A leucine, hydrophobic between an asparagine and a lysine, sits on a charged helix near the C-terminus of the target, a bacterial CMP/dCMP-type deaminase domain-containing protein.

The target sequence: MMPTLNQFSVMLPSWIEKQVDFDATYSSDSQKLQLAIDLSGWNVDNESGGPFGAAVFDDGSGQLIAVGVNRAVPELCSTAHAEIMAVSLAQKRLQLYRLDLARDRRFILASSAQPCSMCFGALLWSGISRLIYGADRDQVMRIGGFEEGPLPENWQAECEKRRILVEEPFLQKEACEVLKRYNLKNGIVY

The binder is a nanobody, starting from this sequence: DVQLVESGGGLVQAGGSLRLSCAASGFTFSDAVMYWGRQAPGKGREWVSGIWPEGDITAYASSVKGRFTISRDNAKNTLYLQMNNLKPEDTALYYCVKAAYIGGIQTGANNPDNYWGQGTQVTVSS

Co-folded model of the target and the binder:
Amino acid sequence: MMPTLNQFSVMLPSWIEKQVDFDATYSSDSQKLQLAIDLSGWNVDNESGGPFGAAVFDDGSGQLIAVGVNRAVPELCSTAHAEIMAVSLAQKRLQLYRLDLARDRRFILASSAQPCSMCFGALLWSGISRLIYGADRDQVMRIGGFEEGPLPENWQAECEKRRILVEEPFLQKEACEVLKRYNLKNGIVY
Amino acid sequence: DVQLVESGGGLVQAGGSLRLSCAASGFTFSDAVMYWGRQAPGKGREWVSGIWPEGDITAYASSVKGRFTISRDNAKNTLYLQMNNLKPEDTALYYCVKAAYIGGIQTGANNPDNYWGQGTQVTVSS
Repeated sequence: MMPTLNQFSVMLPSWIEKQVDFDATYSSDSQKLQLAIDLSGWNVDNESGGPFGAAVFDDGSGQLIAVGVNRAVPELCSTAHAEIMAVSLAQKRLQLYRLDLARDRRFILASSAQPCSMCFGALLWSGISRLIYGADRDQVMRIGGFEEGPLPENWQAECEKRRILVEEPFLQKEACEVLKRYNLKNGIVY
Repeated sequence: DVQLVESGGGLVQAGGSLRLSCAASGFTFSDAVMYWGRQAPGKGREWVSGIWPEGDITAYASSVKGRFTISRDNAKNTLYLQMNNLKPEDTALYYCVKAAYIGGIQTGANNPDNYWGQGTQVTVSS
């Protein structure tokens, strides 16, 4: 039995520093969402976690703030989902426990897939103003076999009550190709 | 009953090519995730390649990527493996594998509940 710990950490894979240009500007929603999808594919190809990617941007300027990929198995941390990694790193980088505390700035989360019940809950306290995503819940479950957990029937309305705009999914084909590739390559579903 | 019958194995010199076929019956082939697996002498079973039901998405083990090509013909209920630039380490019994479906979820290539054929022997001489 391991001794009691006072802290824990989760780390992004080392390839992110070479693959991601943190100085780049992502002007359109398609560019933002494509990065999240690319992150999911790179995570699969590098065997560094599950087939999910996310990124936080300044919605106005298109500045990339932080990225995330699934790290649950490699980091032995079931909460280390792509969305949680991206939001947590964005909050640390900006030194804000809620992103909507940033004066005159709004932040968008791009996720390769619709957030599961855990990530949906995290989104409600994140200070994100807008969500864009690729693969929907049914696609993630059917293609990937991942448990998504319970969501409120109108989860989009719950986001809107908290001033979080949820866009209709797009780039779904591109996002689903990553899920299919992951299913074939590893054959392991968690 | 699921039946998977592999053919096309044989003896070939290093650098050569072979094309394996798997005739499938007893299930709706066009709905199934299919794999090729292999077992070398004295080793465990190894995943080689997989293909999505529509044939649009494929994946390969790193040891064979760029040399092997998986494909399927859903009209003929047949799975294929084109093997090029064969190496002695490719020597193995090659199996056609149909993913099982557990709890609404397709199983991975090495799951013991999957359906395996009899296998076809591939021997690559140096």

All structures here are modeled, so every effect on binding is a prediction rather than a measurement. Residues are numbered sequentially along each chain, not by an antibody scheme. Each candidate is compared with the parent, the best design so far, and all substitutions are in the binder.

## Candidate 1: G50Y

The starting design has no reliable pose, so Gly50 in CDR2 has no known contacts. What does G50Y do?

The candidate ranks worse and is dropped. Its pose is also uncertain, so contacts cannot explain the result. A tyrosine ring may be too bulky for this position.

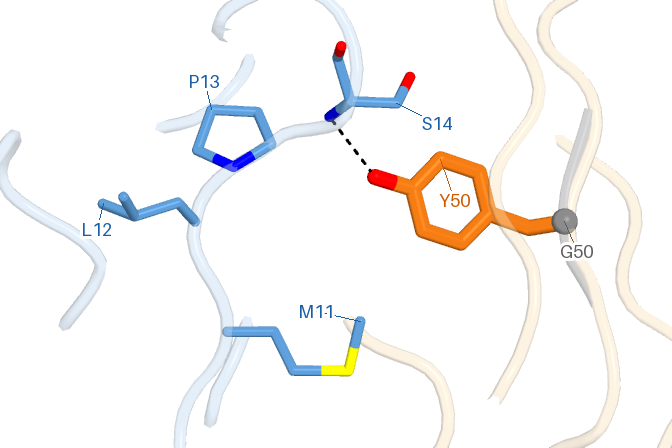
G50Y, with the old binder laid onto the new pose, showing the old side chain in gray, the new in orange and target residues Met11 to Ser14 in blue. The close-ups each come from a single predicted structure, whose polar contacts are dashed; the text follows the consensus of the predictions, so the two can differ.

## Candidate 2: I57F

Ile57, also in CDR2, likewise has no assignable partners. How does the aromatic substitution I57F fare?

By the model, it is less likely to bind, and the parent stays. No dependable pose emerges, though the larger ring may be harder to accommodate.

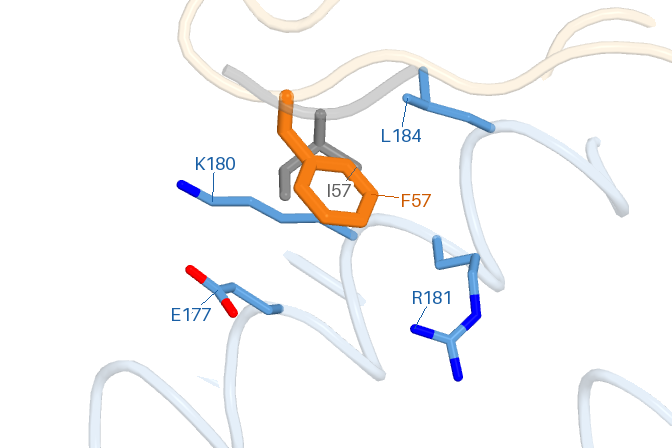
I57F beside target residues Glu177, Lys180, Arg181 and Leu184.

## Candidate 3: G50W

With Gly50's contacts still unknown, what follows from G50W, which installs the largest aromatic side chain?

This one ranks worse too and is discarded, its placement unresolved. Together with tyrosine, it suggests that position 50 has little room for a ring.

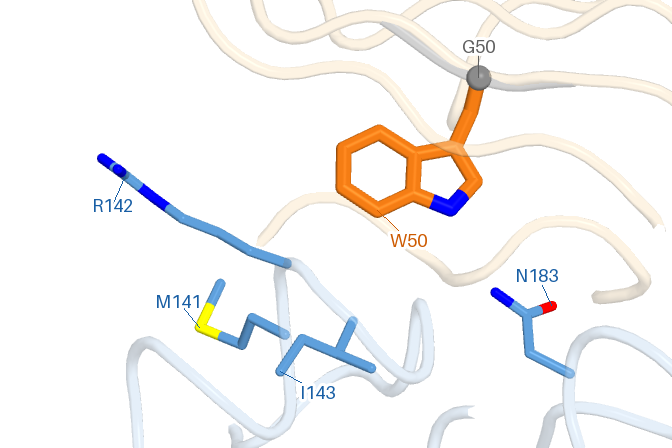
G50W, with the old binder laid onto the new pose, near target residues Met141, Arg142, Ile143 and Asn183.

## Candidate 4: I57V

I57V shortens Ile57, still without known contacts, by one carbon while keeping its branch. Does that matter?

It does: the candidate ranks better and becomes the parent. A credible pose appears, with Val57 against the target's Lys180, Arg181 and Leu184. Lysine and arginine have hydrocarbon stems beneath their charged tips, and a compact side chain probably fits against them more easily than isoleucine or phenylalanine.

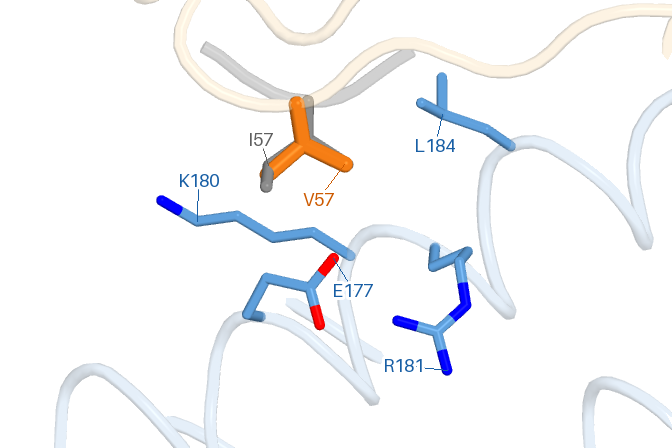
I57V with target residues Glu177, Lys180, Arg181 and Leu184.

## Candidate 5: G103L

Gly103 in CDR3 makes no lasting contact with the target. What comes of adding a hydrophobic side chain through G103L?

The ranking is about the same, so Gly103 stays. Leu103 finds no consistent partner either, which probably explains the indifference. Elsewhere, the binder's Tyr35 meets the target's Leu184, with no evident benefit.

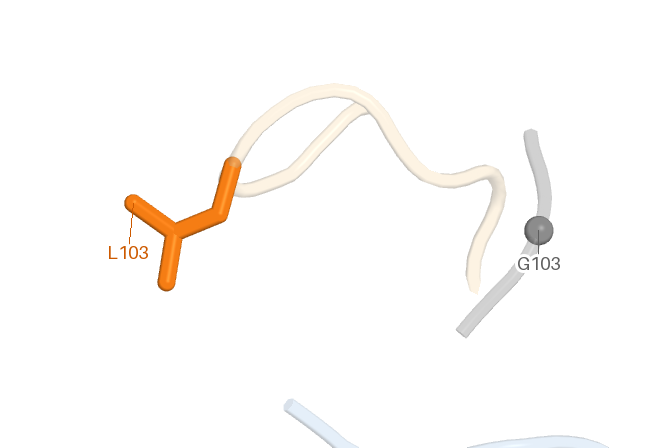
G103L, with the old binder laid onto the new pose and no target residue near enough to draw.

## Candidate 6: P53A+A109N

Pro53 in CDR2 has no stable target contact, while Ala109 in CDR3 only grazes the target's Gly187. How does P53A+A109N compare?

The pair is more likely to bind, by the model, and both substitutions carry forward. Ala53 still has no regular partner, but Asn109 hydrogen-bonds to the backbone of the target's Leu184. The binder's Tyr35 also rests on Leu184, and its Gln106 forms a backbone hydrogen bond with the target's Asn183. An amide suits the exposed backbone at a helix end, but removing proline could also relax CDR2, so neither substitution can claim the credit alone.

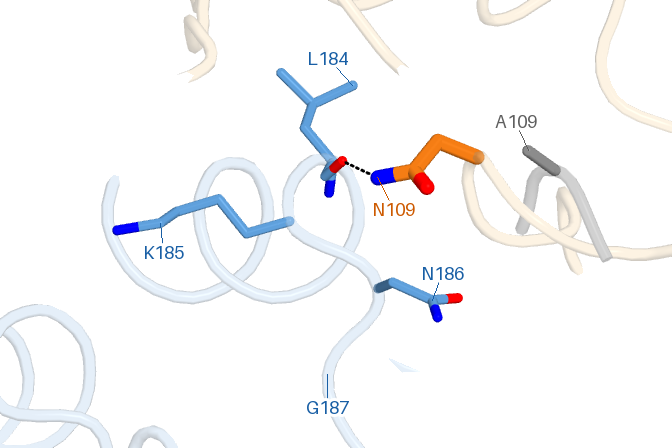
A109N with target residues Leu184, Lys185, Asn186 and Gly187.

## Candidate 7: Q106N

Gln106 in CDR3 now has that backbone hydrogen bond to the target's Asn183. What happens when Q106N shortens its side chain?

Little changes in the ranking, and Gln106 is retained. Asn106 hydrogen-bonds to Asn183 and lies against it, so either amide seems able to serve this partner.

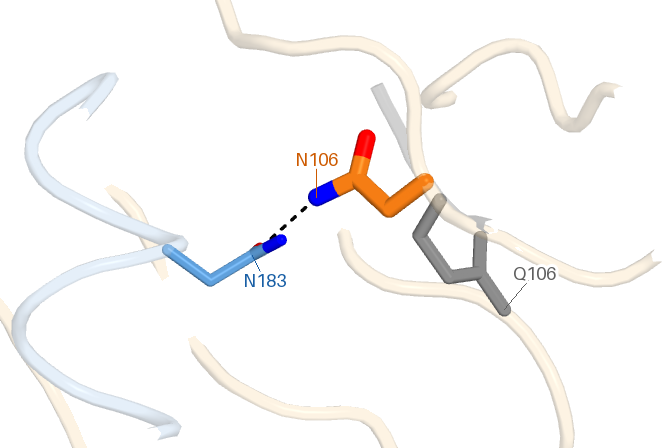
Q106N beside the target's Asn183.

## Candidate 8: V57T

In the current parent, Val57 lies against the target's Glu177, Lys180 and Arg181. What is the effect of V57T, which trades a methyl for a hydroxyl?

The two rank about level, so valine remains. Thr57 keeps the same partners. Threonine has nearly valine's shape, suggesting that shape matters more here than strict hydrophobicity.

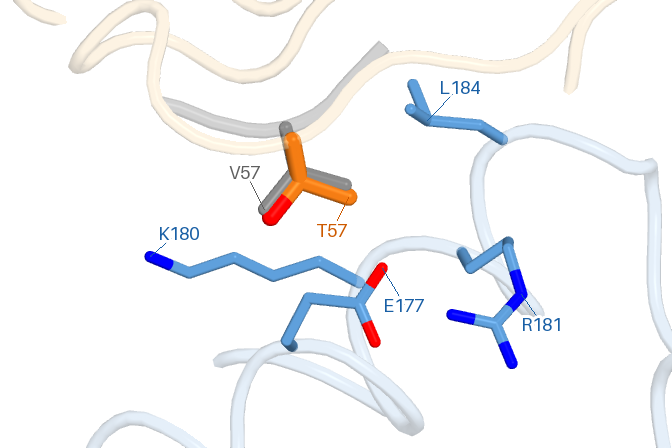
V57T among target residues Glu177, Lys180, Arg181 and Leu184.

## Candidate 9: I105V

Ile105 in CDR3 touches the target's Arg142 and Gly145, where another helix runs into a loop. How does I105V perform?

It ranks better and takes over as the parent. Val105 keeps Gly145 but leaves Arg142. Losing a contact does not itself explain the gain; perhaps the smaller side chain lets CDR3 settle more comfortably.

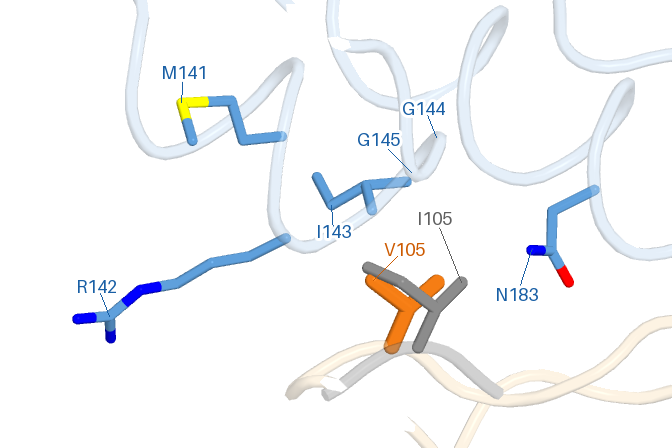
I105V with target residues Met141 to Gly145 and Asn183.

## Candidate 10: Y35N

Tyr35 in CDR1 leans on the target's Leu184. What does Y35N, replacing the ring with a small amide, change?

By the model, binding is about as likely as before, and the parent stands. Asn35 has no persistent target contact. The ring's contribution therefore seems small, consistent with its contact bringing no gain in candidate 5.

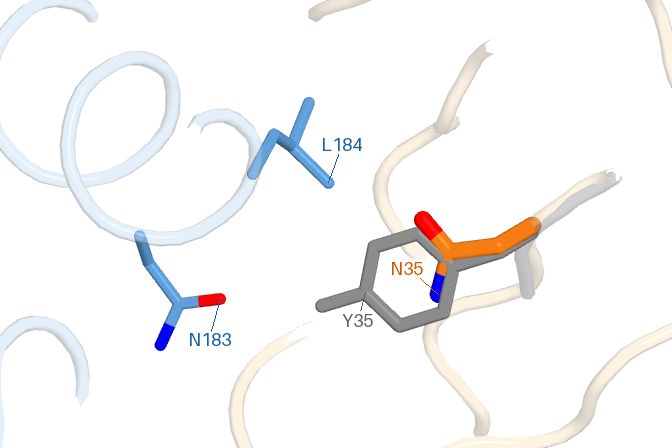
Y35N near the target's Asn183 and Leu184.

## Candidate 11: V57Q

V57Q puts a longer, polar side chain where Val57 meets the target's Glu177, Lys180 and Arg181. How does it rank?

It ranks far worse and is rejected. Gln57 reaches Glu177 and Lys180 but loses Arg181. Since threonine is tolerated, polarity alone is an unlikely cause. All the substitutions here fit a preference for a short side chain branched close to the backbone.

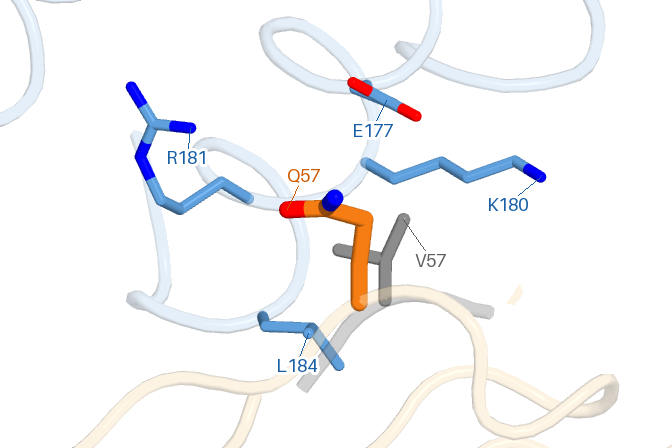
V57Q against target residues Glu177, Lys180, Arg181 and Leu184.

## Candidate 12: G50I+T58Y

Gly50 and Thr58 in CDR2 each just brush the target's Leu184. What results when G50I+T58Y enlarges both?

The model finds this candidate far less likely to bind, and neither substitution is kept. The pose becomes unreliable. Crowding near Leu184 is plausible and would agree with the earlier results at position 50, but Tyr58 could equally be responsible.

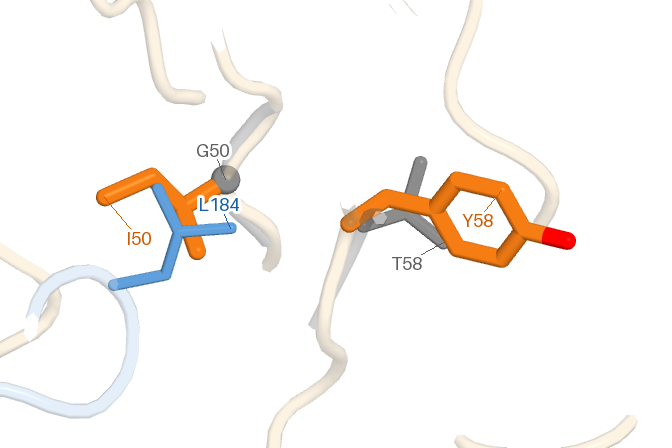
G50I+T58Y, with the variant laid onto the earlier design's pose, beside the target's Leu184.

## Candidate 13: N110Y

Asn110 in CDR3 sits against the target's loop residue Asn186 and hydrogen-bonds to it. How does N110Y affect the design?

The ranking is far worse, so Asn110 stays. Tyr110 loses the hydrogen bond and scarcely reaches Asn186. Asparagines can pair through their amides at short range, a geometry that a long, rigid ring probably cannot reproduce.

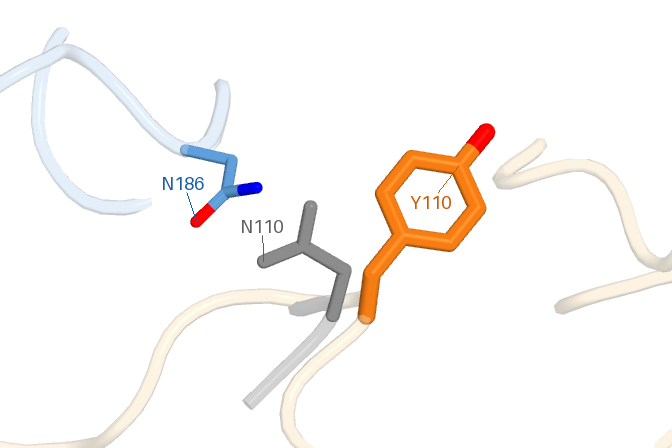
N110Y next to the target's Asn186.

## Candidate 14: W52F

Trp52 in CDR2 contacts the target's Ile143, Lys180, Asn183 and Leu184. What happens with W52F, a smaller aromatic?

Binding becomes far less likely, by the model, and tryptophan is retained. Phe52 keeps Lys180, Asn183 and Leu184 but loses Ile143. Tryptophan's fused rings apparently span both helices, a reach that phenylalanine lacks.

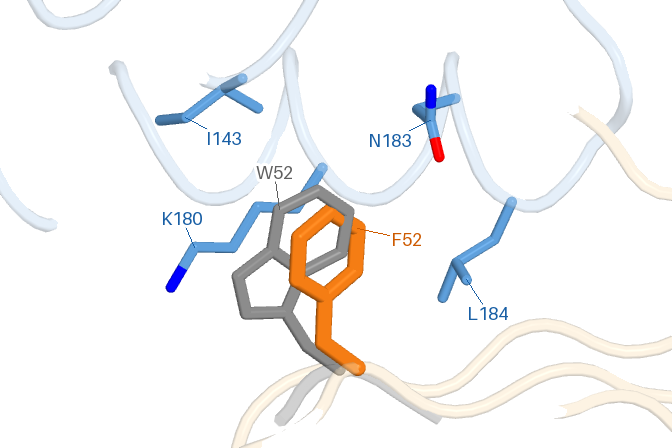
W52F with target residues Ile143, Lys180, Asn183 and Leu184.

## Candidate 15: I51L+G108S

Ile51 in CDR2 skims the target's Leu184, and Gly108 in CDR3 lightly touches its Asn183 and Asn186. Where does I51L+G108S land?

It ranks far worse than the parent and is set aside. Leu51 still only skims Leu184, while Ser108 gains a hydrogen bond and closer contact with Asn186, so the contacts do not explain the drop. Serine may restrict a turn that needs glycine, or leucine may disturb the nanobody's own packing; the pair cannot separate these possibilities.

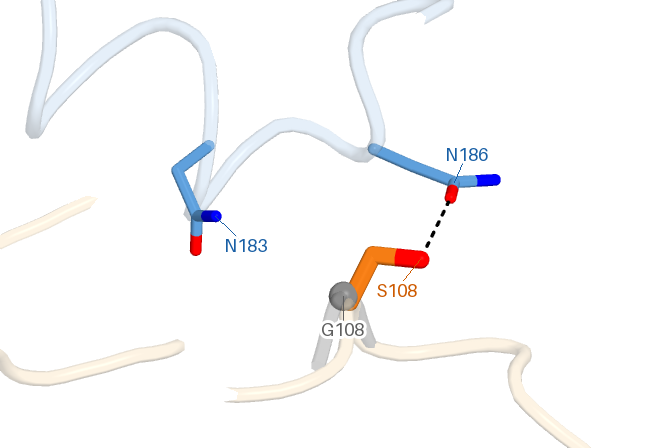
G108S beside the target's Asn183 and Asn186.

## The resulting design

The best design overall is candidate 9, carrying P53A+I57V+I105V+A109N. It ranks far better than the start, although its predicted interface is only moderately confident.

Its sequence: DVQLVESGGGLVQAGGSLRLSCAASGFTFSDAVMYWGRQAPGKGREWVSGIWAEGDVTAYASSVKGRFTISRDNAKNTLYLQMNNLKPEDTALYYCVKAAYIGGVQTGNNNPDNYWGQGTQVTVSS

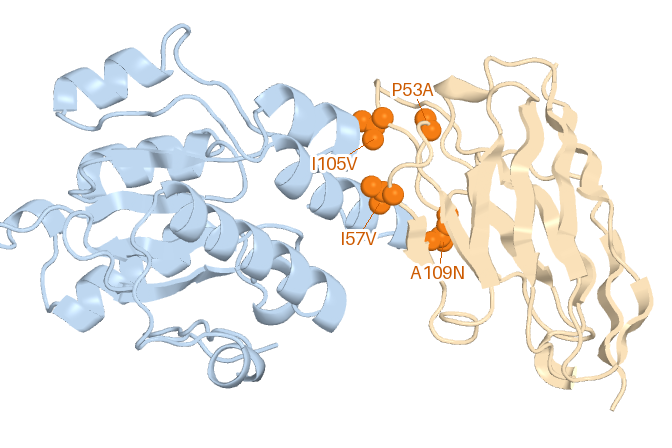
The whole final complex, with the target pale blue, the binder pale orange and side chains that differ from the start as orange spheres.

## What this target wants

The predictions favor a binder that gathers around the target's Leu184 and the helix face from Glu177 to Lys185. In CDR2, they favor tryptophan at 52, bridging to the target's Ile143, and a short, branched residue at 57, either valine or threonine. The binder's Asp56 forms a salt bridge with Lys180, its Ala59 meets Leu184 and Lys185, and its framework Trp47 rests on Lys185, though no substitution tests these contacts.

In CDR3, the predictions favor amides along the helix end: glutamine or asparagine at 106 for the target's Asn183, and asparagine at 110 for its Asn186. Asn109 bonds to the Leu184 backbone, but its benefit is seen only together with Ala53. Valine is preferred to isoleucine at 105, beside the target's Gly145, while positions 35 and 103 tolerate the substitutions tried.

The predictions argue against aromatic rings at 50, 57 and 110, glutamine at 57, phenylalanine at 52, and the pairs G50I+T58Y and I51L+G108S. On this modeled surface, a side chain that fits counts for more than added bulk or an extra contact.